# A nanobody against TusC, one step at a time

The starting design is a 125-residue nanobody modelled against TusC, a subunit of a bacterial sulfurtransferase complex. Every structure and outcome here comes from structure prediction, and nothing has been measured.

Target sequence: MGEKKVLINICKAPFGTTFYTEGLRAGVGASAGIDENIPTILFQSDGVFYCLKDVDRTDSLAYFQSFKGMETQLYAVKEDLDERSISEDELAADITVIPRQKAFELFQENDFNMDF

Starting nanobody: QVQLVETGGGLVQAGGSLRLSCAASGRTSSIRLMAWFRQAPGTEREFVALIIRKHAILYADSVKGRFVISRDNDKNMAYLQMNSLKSEDTAIYYCGAATRVRLGFGYPEDRIDYWGQGTQVTVSS

Residues are numbered sequentially along each chain, not by an antibody scheme. The nanobody sits mainly on two loops. CDR2 lies against the target's Phe49 and the stretch from Arg84 to Glu90. CDR3 runs between the target's Pro14–Tyr20 and Val55–Asp59 segments, holding both through backbone hydrogen bonds. Each step mutates the nanobody and is compared with the current lead, the best design so far.

## The Glu90 edge and the middle of CDR3

What happens when R53S, H55P, I57W and F105L arrive together? Arg53 and His55 both bond to the target's Glu90, Ile57 pairs its backbone with the target's Arg84, and Phe105 rests on the target's Tyr20 and Asp59. The result is a large predicted loss. The model cannot place this variant reliably, so there are no new contacts to read. Removing both partners of Glu90 may contribute.

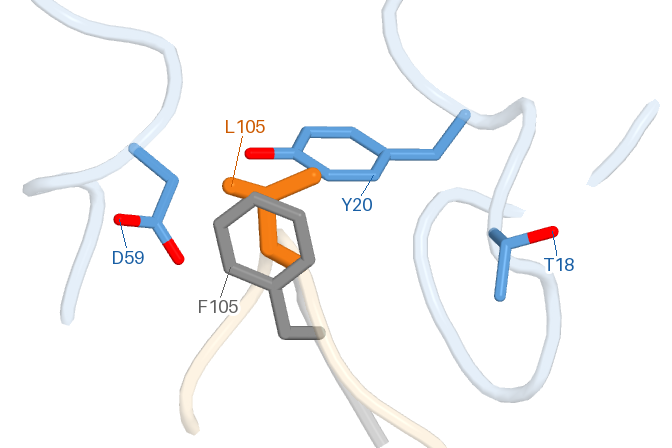
F105L near the target's Thr18, Tyr20 and Asp59, with the old side chain gray, the new one orange and target residues blue. The close-ups each come from a single predicted structure, whose polar contacts are dashed; the text counts only contacts that most of the models share.

How does the nanobody take L103I with P108K? Leu103 nestles against the target's Pro14, Phe15, Tyr50 and Val55, while Pro108 only grazes that Phe15. The pair is predicted to impair binding, and the pose becomes uncertain. Isoleucine branches closer to the backbone than leucine, and lysine brings charge near an aromatic ring, so either could be responsible.

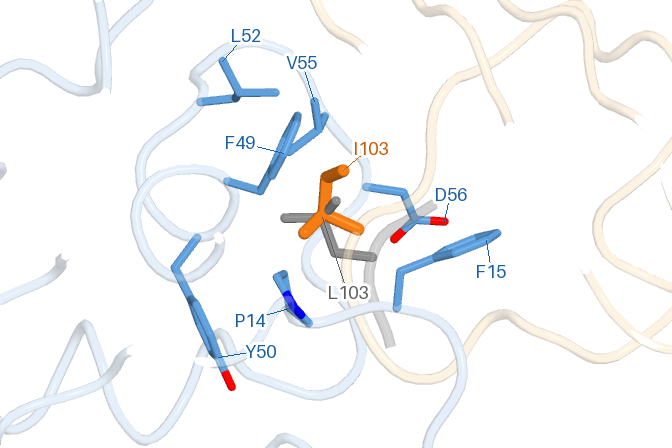
L103I among the target's Pro14, Phe15, Tyr50 and Val55.

What about R53I with F105L? These replace the arginine that forms a salt bridge with the target's Glu90 and the ring that lies on its Tyr20 and Asp59. A predicted loss follows. Ile53 finds no lasting partner, and nearby His55 lets go of Glu90. Leu105 keeps Tyr20 and the backbone bond to Asp59 but no longer packs against that aspartate. Both loops seem to lose some grip.

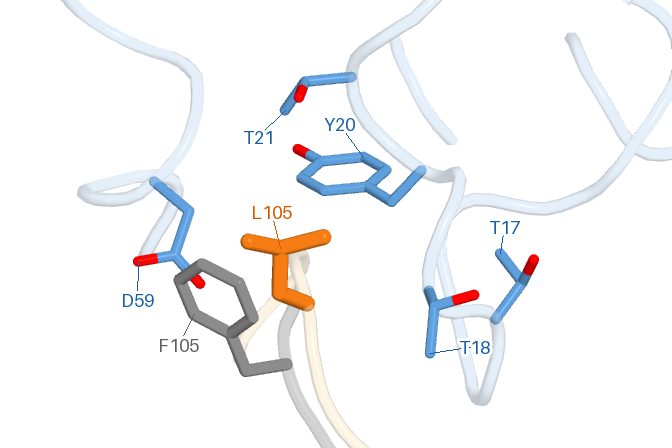
F105L beside the target's Tyr20, Thr21 and Asp59.

And if the same positions, facing the target's Glu90 and its Tyr20 and Asp59, take R53T and F105I? This is predicted to impair binding severely, leaving no trustworthy pose. Threonine cannot form a salt bridge, and isoleucine lacks a flat aromatic face, but their effects cannot be separated.

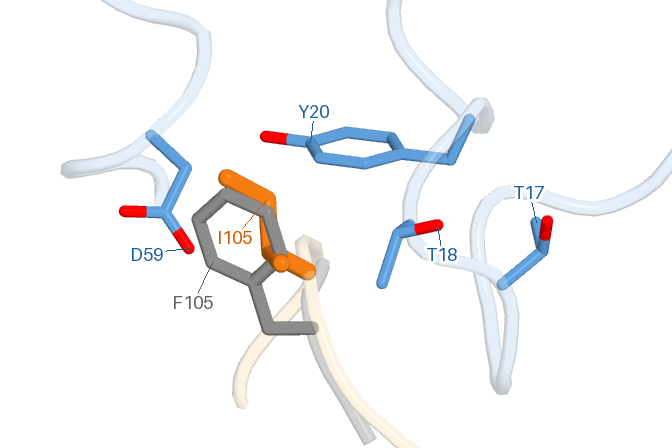
F105I near the target's Thr18, Tyr20 and Asp59.

## Around the rim of the interface

What do I57T and P108I do? Ile57 holds the target's Arg84 through its backbone, and Pro108 just brushes the target's Phe15. Together they are predicted to improve binding, and this becomes the current lead. Thr57 preserves the backbone bond, while Ile108 now packs against Phe15. That added nonpolar contact is a plausible reason, though the threonine may help too.

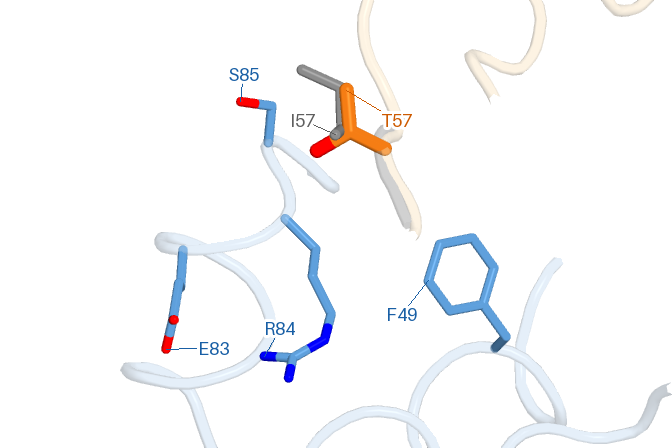
I57T beside the target's Phe49, Arg84 and Ser85.

Do Y107D and I112F matter? Tyr107 skims the target's Gly16, and Ile112 has no consistent contact. The model returns a predicted gain, and both mutations join the current lead. Neither new residue holds the target steadily. Elsewhere, Phe105 picks up the target's Thr21, and Arg102 loses its salt bridge to the target's Asp56. The contacts do not clearly explain the gain.

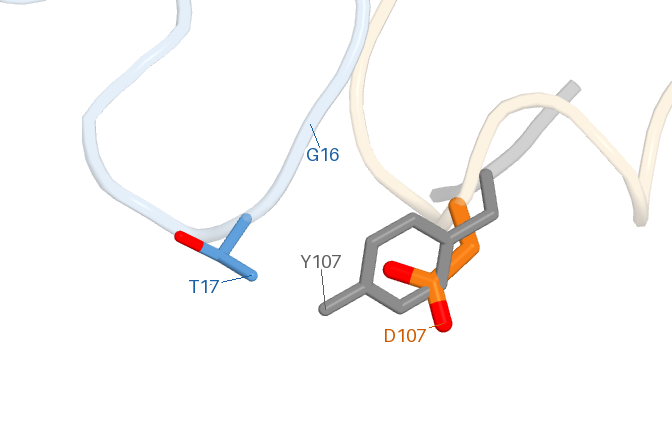
Y107D near the target's Gly16 and Thr17.

## The hydrophobic pocket by Pro14 and Val55

How do V101Y and L103I fare? Val101 and Leu103 both lean on the target's Val55 and bond to the backbone of its Asp56, with Leu103 also covering its Pro14 and Phe15. The predicted loss is large. Tyr101 reaches the target's Phe15, Phe49 and Leu52, but Ile103 trades Phe15 for the target's Arg57, and Gly104 loses its backbone bond to Pro14. The tyrosine may crowd its neighbor and shift the loop.

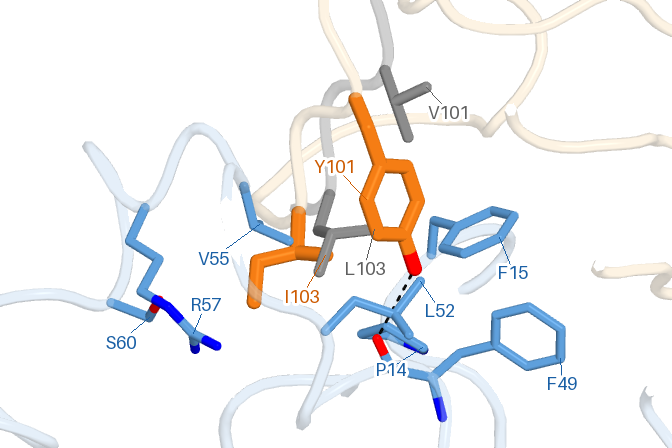
V101Y and L103I among the target's Pro14, Phe15, Phe49, Leu52 and Val55.

What comes of R53P with L103F? In the current lead, Arg53 bonds to the backbone of the target's Lys53 and Asp54 as well as to its Glu90, and Leu103 occupies the pocket. Binding is predicted to suffer. Phe103 extends to the target's Tyr20, Phe49, Tyr50 and Arg57, while Pro53 scarcely reaches Glu90 and His55 loses its hydrogen bond there. The wider packing either fits poorly or fails to offset the disturbance in CDR2.

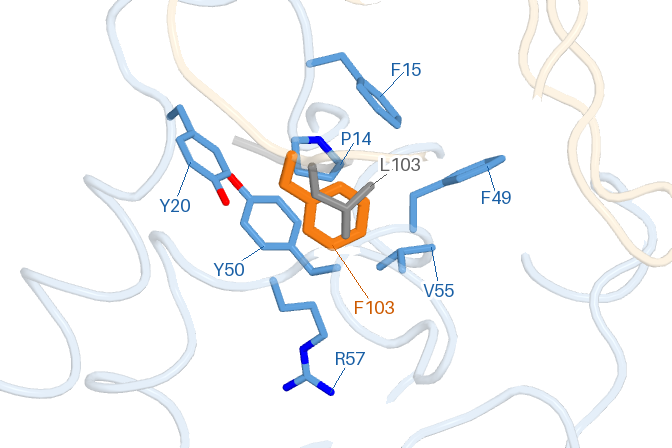
L103F surrounded by the target's Pro14, Phe15, Tyr20, Phe49, Tyr50 and Val55.

What if T57P, L103M, G104M and R111T go in at once? Thr57 bonds to the target's Arg84 backbone, and Gly104 to that of its Pro14 and Gly16, while Leu103 and Arg111 both touch its Phe15. The set brings a steep predicted loss. Met103 and Thr111 leave Phe15, and the backbone bonds at positions 57, 104 and 106 disappear. Proline has no amide hydrogen to donate, and a side chain at 104 probably prevents the close approach that glycine allows.

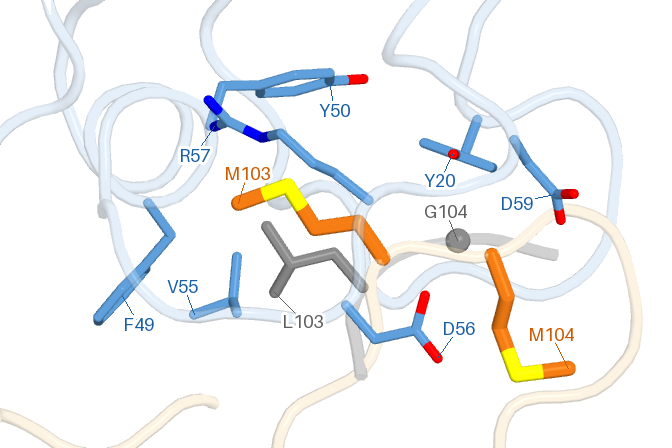
L103M and G104M near the target's Tyr20, Tyr50, Val55, Arg57 and Asp59.

## CDR2 and the Phe15–Phe49 patch

Where do R53G, L58N, R102Q and D107E take the design? Arg53 and Arg102 form salt bridges with the target's Glu90 and Asp59 respectively, Leu58 covers its Ala13, Phe15, Asp46 and Phe49, and Asp107 has no regular partner. They are predicted to impair binding sharply, and no dependable pose emerges. Losing charge pairs while putting a polar amide on a largely greasy patch offers several possible causes.

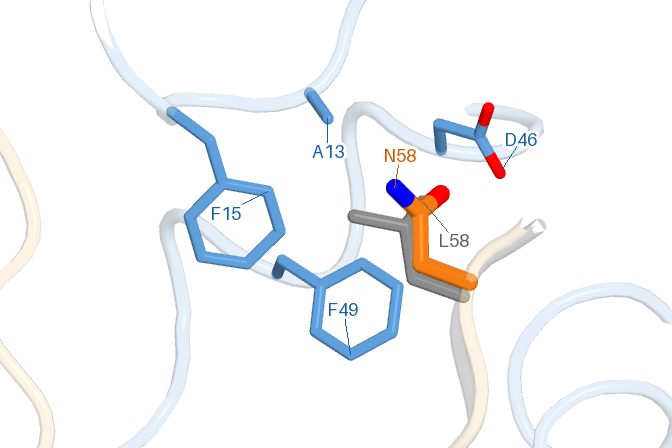
L58N near the target's Ala13, Phe15, Asp46 and Phe49.

How about R53S and L58D alone, replacing the arginine at the target's Glu90 and the leucine on its Phe15 and Phe49? Again the predicted loss is large and the placement unreliable. An aspartate at 58 would sit between aromatic rings and close to the target's own Asp46, a likely penalty, although R53S may share the blame.

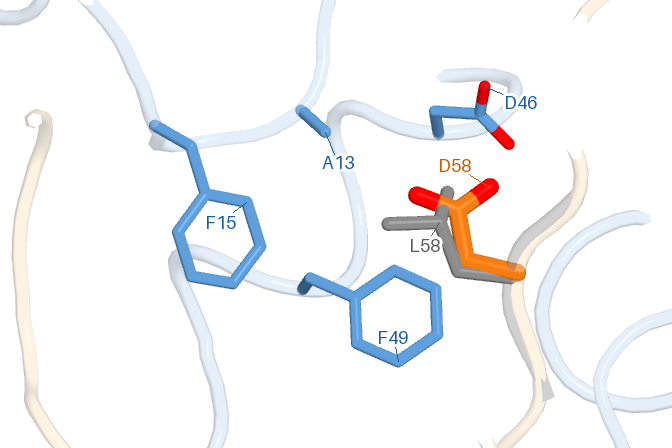
L58D, laid onto the earlier design's pose, beside the target's Ala13, Phe15, Asp46 and Phe49.

What changes with A56H and I108K? Ala56 lightly touches the target's Phe49 and its Arg84–Ile86 stretch, and Ile108 rests on its Phe15. The pair produces a major predicted loss. His56 bonds to the target's Ser85 and Glu90, but His55 loses its own bond to Glu90 and Thr57 its pairing with Arg84. Lys108 moves from Phe15 to the target's Gly16. The new contacts appear to displace more useful ones.

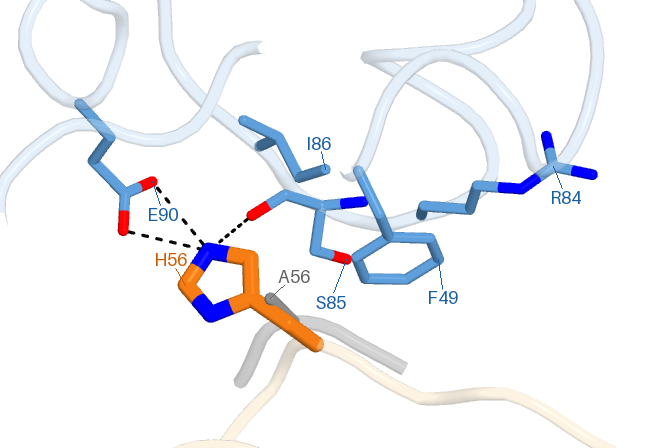
A56H among the target's Phe49, Arg84, Ser85, Ile86 and Glu90.

## The acidic residues Asp56, Asp59 and Glu90

What is the effect of R53A and R102Q, at the arginines paired with the target's Glu90 and Asp59? They are predicted to impair binding. Ala53 falls out of contact, and Gln102 only packs on the target's Asp56. The hydrogen bonds from His55 to Glu90 and from Phe105 to Asp59 also vanish, suggesting that the damage spreads beyond the mutated sites.

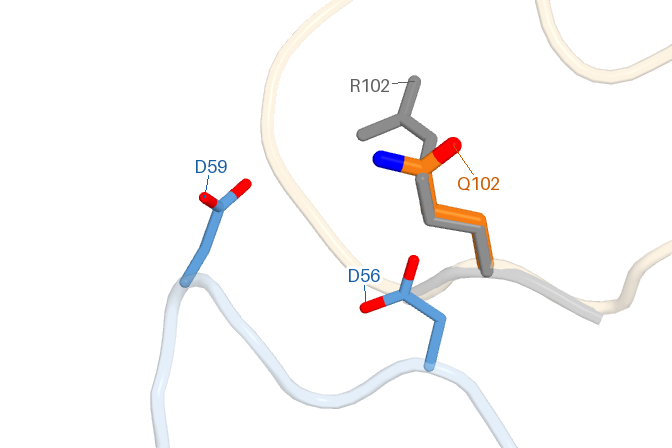
R102Q beside the target's Asp56 and Asp59.

And I52L, R53N, E109A and R111K? Ile52 sits on the target's Phe49, Arg53 bridges to its Glu90, Glu109 makes no stable contact, and Arg111 touches its Phe15. This combination gives a predicted gain and becomes the current lead. The nanobody's Leu52 keeps Phe49 and adds the target's own Leu52, while Arg32 in CDR1 bonds to the target's Asp54 backbone. Asn53 only grazes Glu90, and Ala109 and Lys111 stay clear.

Better packing and one less negative charge near an acidic surface could both help. The Arg53 salt bridge is evidently dispensable in this setting, and here His55 keeps its bond to Glu90.

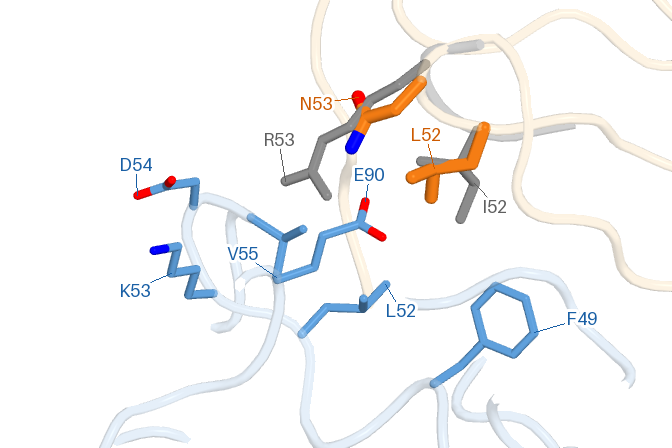
I52L and R53N near the target's Phe49, Leu52, Asp54 and Glu90.

What follows from H55R and T57L? His55 packs on the target's Ser85 and Glu90 and hydrogen-bonds to the latter, while Thr57 pairs with its Arg84. Predicted binding drops a long way. Arg55 forms a salt bridge with Glu90 but gives up the histidine's packing, and Leu57 keeps the backbone bond. A compact ring may suit this edge better than a flexible charge, though the contacts hardly explain so large a loss.

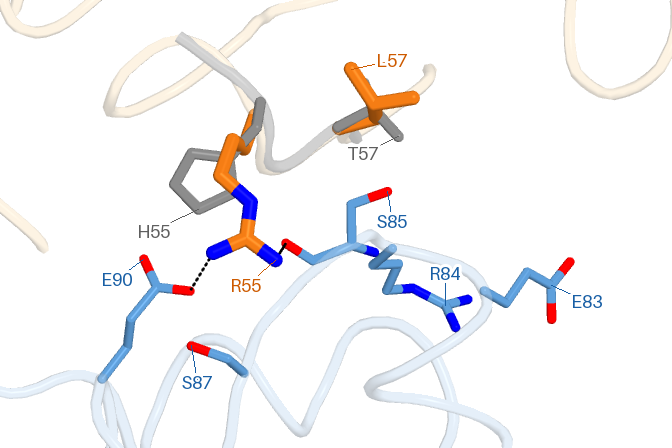
H55R and T57L near the target's Arg84, Ser85 and Glu90.

## CDR3 between Phe15 and Asp56

How do the tyrosines of R102Y and L103Y sit? Arg102 now simply packs on the target's Asp56, and Leu103 still contacts its Pro14, Phe15 and Val55. The outcome is a predicted loss. Tyr102 bonds to the target's Asp59, and Tyr103 spreads to its Tyr20, Phe49 and Tyr50, but Gly104 loses its backbone bond to Pro14. The extra bulk may nudge the loop out of position.

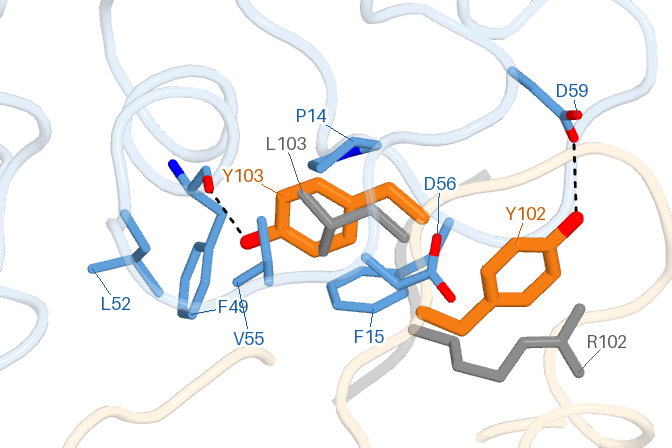
R102Y and L103Y among the target's Pro14, Phe15, Phe49, Val55, Asp56 and Asp59.

What do T57D, L58E, R100S and L103T bring? Thr57 pairs with the target's Arg84, both leucines touch its Phe15, and Arg100 forms a salt bridge with its Asp56. They are predicted to impair binding heavily, and the model settles on no convincing pose. Swapping nonpolar anchors for polar groups while making the nanobody more negative probably suits this acidic, partly greasy site poorly.

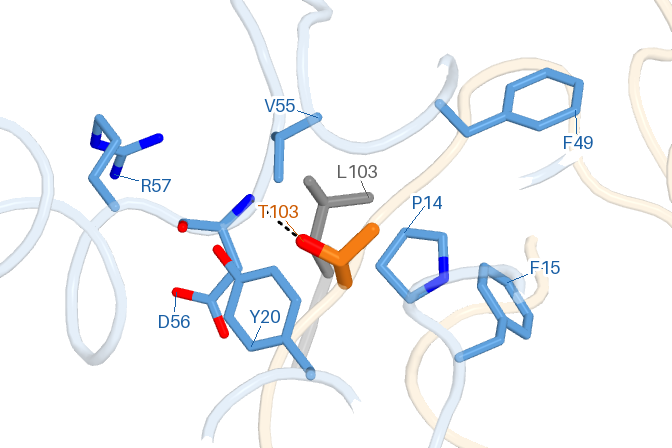
L103T near the target's Pro14, Phe15, Val55 and Asp56.

What about L103V with D107Y? Leu103 holds the target's Pro14, Phe15 and Val55, and Asp107 just skirts its Gly16. This step ends in a predicted loss. Val103 loses Val55 and touches the target's Tyr20 and Arg57 instead, while Tyr107 makes no lasting contact. Valine may be too short to span the pocket, but the step also reverses part of an earlier gain.

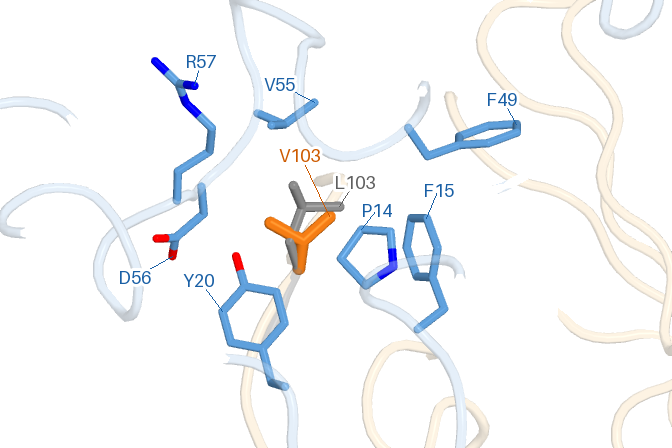
L103V among the target's Pro14, Phe15, Tyr20, Val55 and Arg57.

## What TusC asks of a binder

The best design carries I52L, R53N, I57T, Y107D, P108I, E109A, R111K and I112F. It is predicted to bind far better than the start, with a confidently modelled interface.

Final nanobody: QVQLVETGGGLVQAGGSLRLSCAASGRTSSIRLMAWFRQAPGTEREFVALILNKHATLYADSVKGRFVISRDNDKNMAYLQMNSLKSEDTAIYYCGAATRVRLGFGDIADKFDYWGQGTQVTVSS

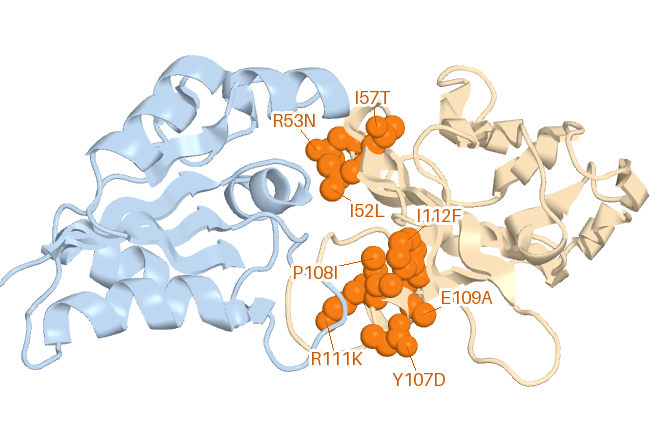
The final complex, with the target pale blue, the nanobody pale orange and the side chains that differ from the start as orange spheres.

The predictions favor medium-sized aliphatic side chains on the target's nonpolar patches: leucines at nanobody positions 52 and 58 on Phe49, Val101 on Val55, Leu103 in the Pro14–Phe15–Val55 pocket, and Ile108 on Phe15. Phe105 supplies a ring against the target's Tyr20. Every variant replacing Leu58, Leu103 or Phe105 brings a predicted loss, though always alongside other mutations.

They also favor preserving the backbone bonds from Thr57 to the target's Arg84, from Val101 and Leu103 to its Asp56, and from Gly104 and Gly106 to its Pro14 and Gly16. Among polar side chains, the best design keeps His55 on the target's Glu90, Arg100 and Arg102 at its Asp56, and framework Lys64 at its Asp46, while position 53 can do without a charge.

The predictions argue against polar or charged residues at 58, lysine at 108, proline in the CDR2 contact stretch, and added bulk at 56, 101, 103 or 104. On this target, extra contacts seem to be a poor trade when they cost the loops their existing hydrogen bonds.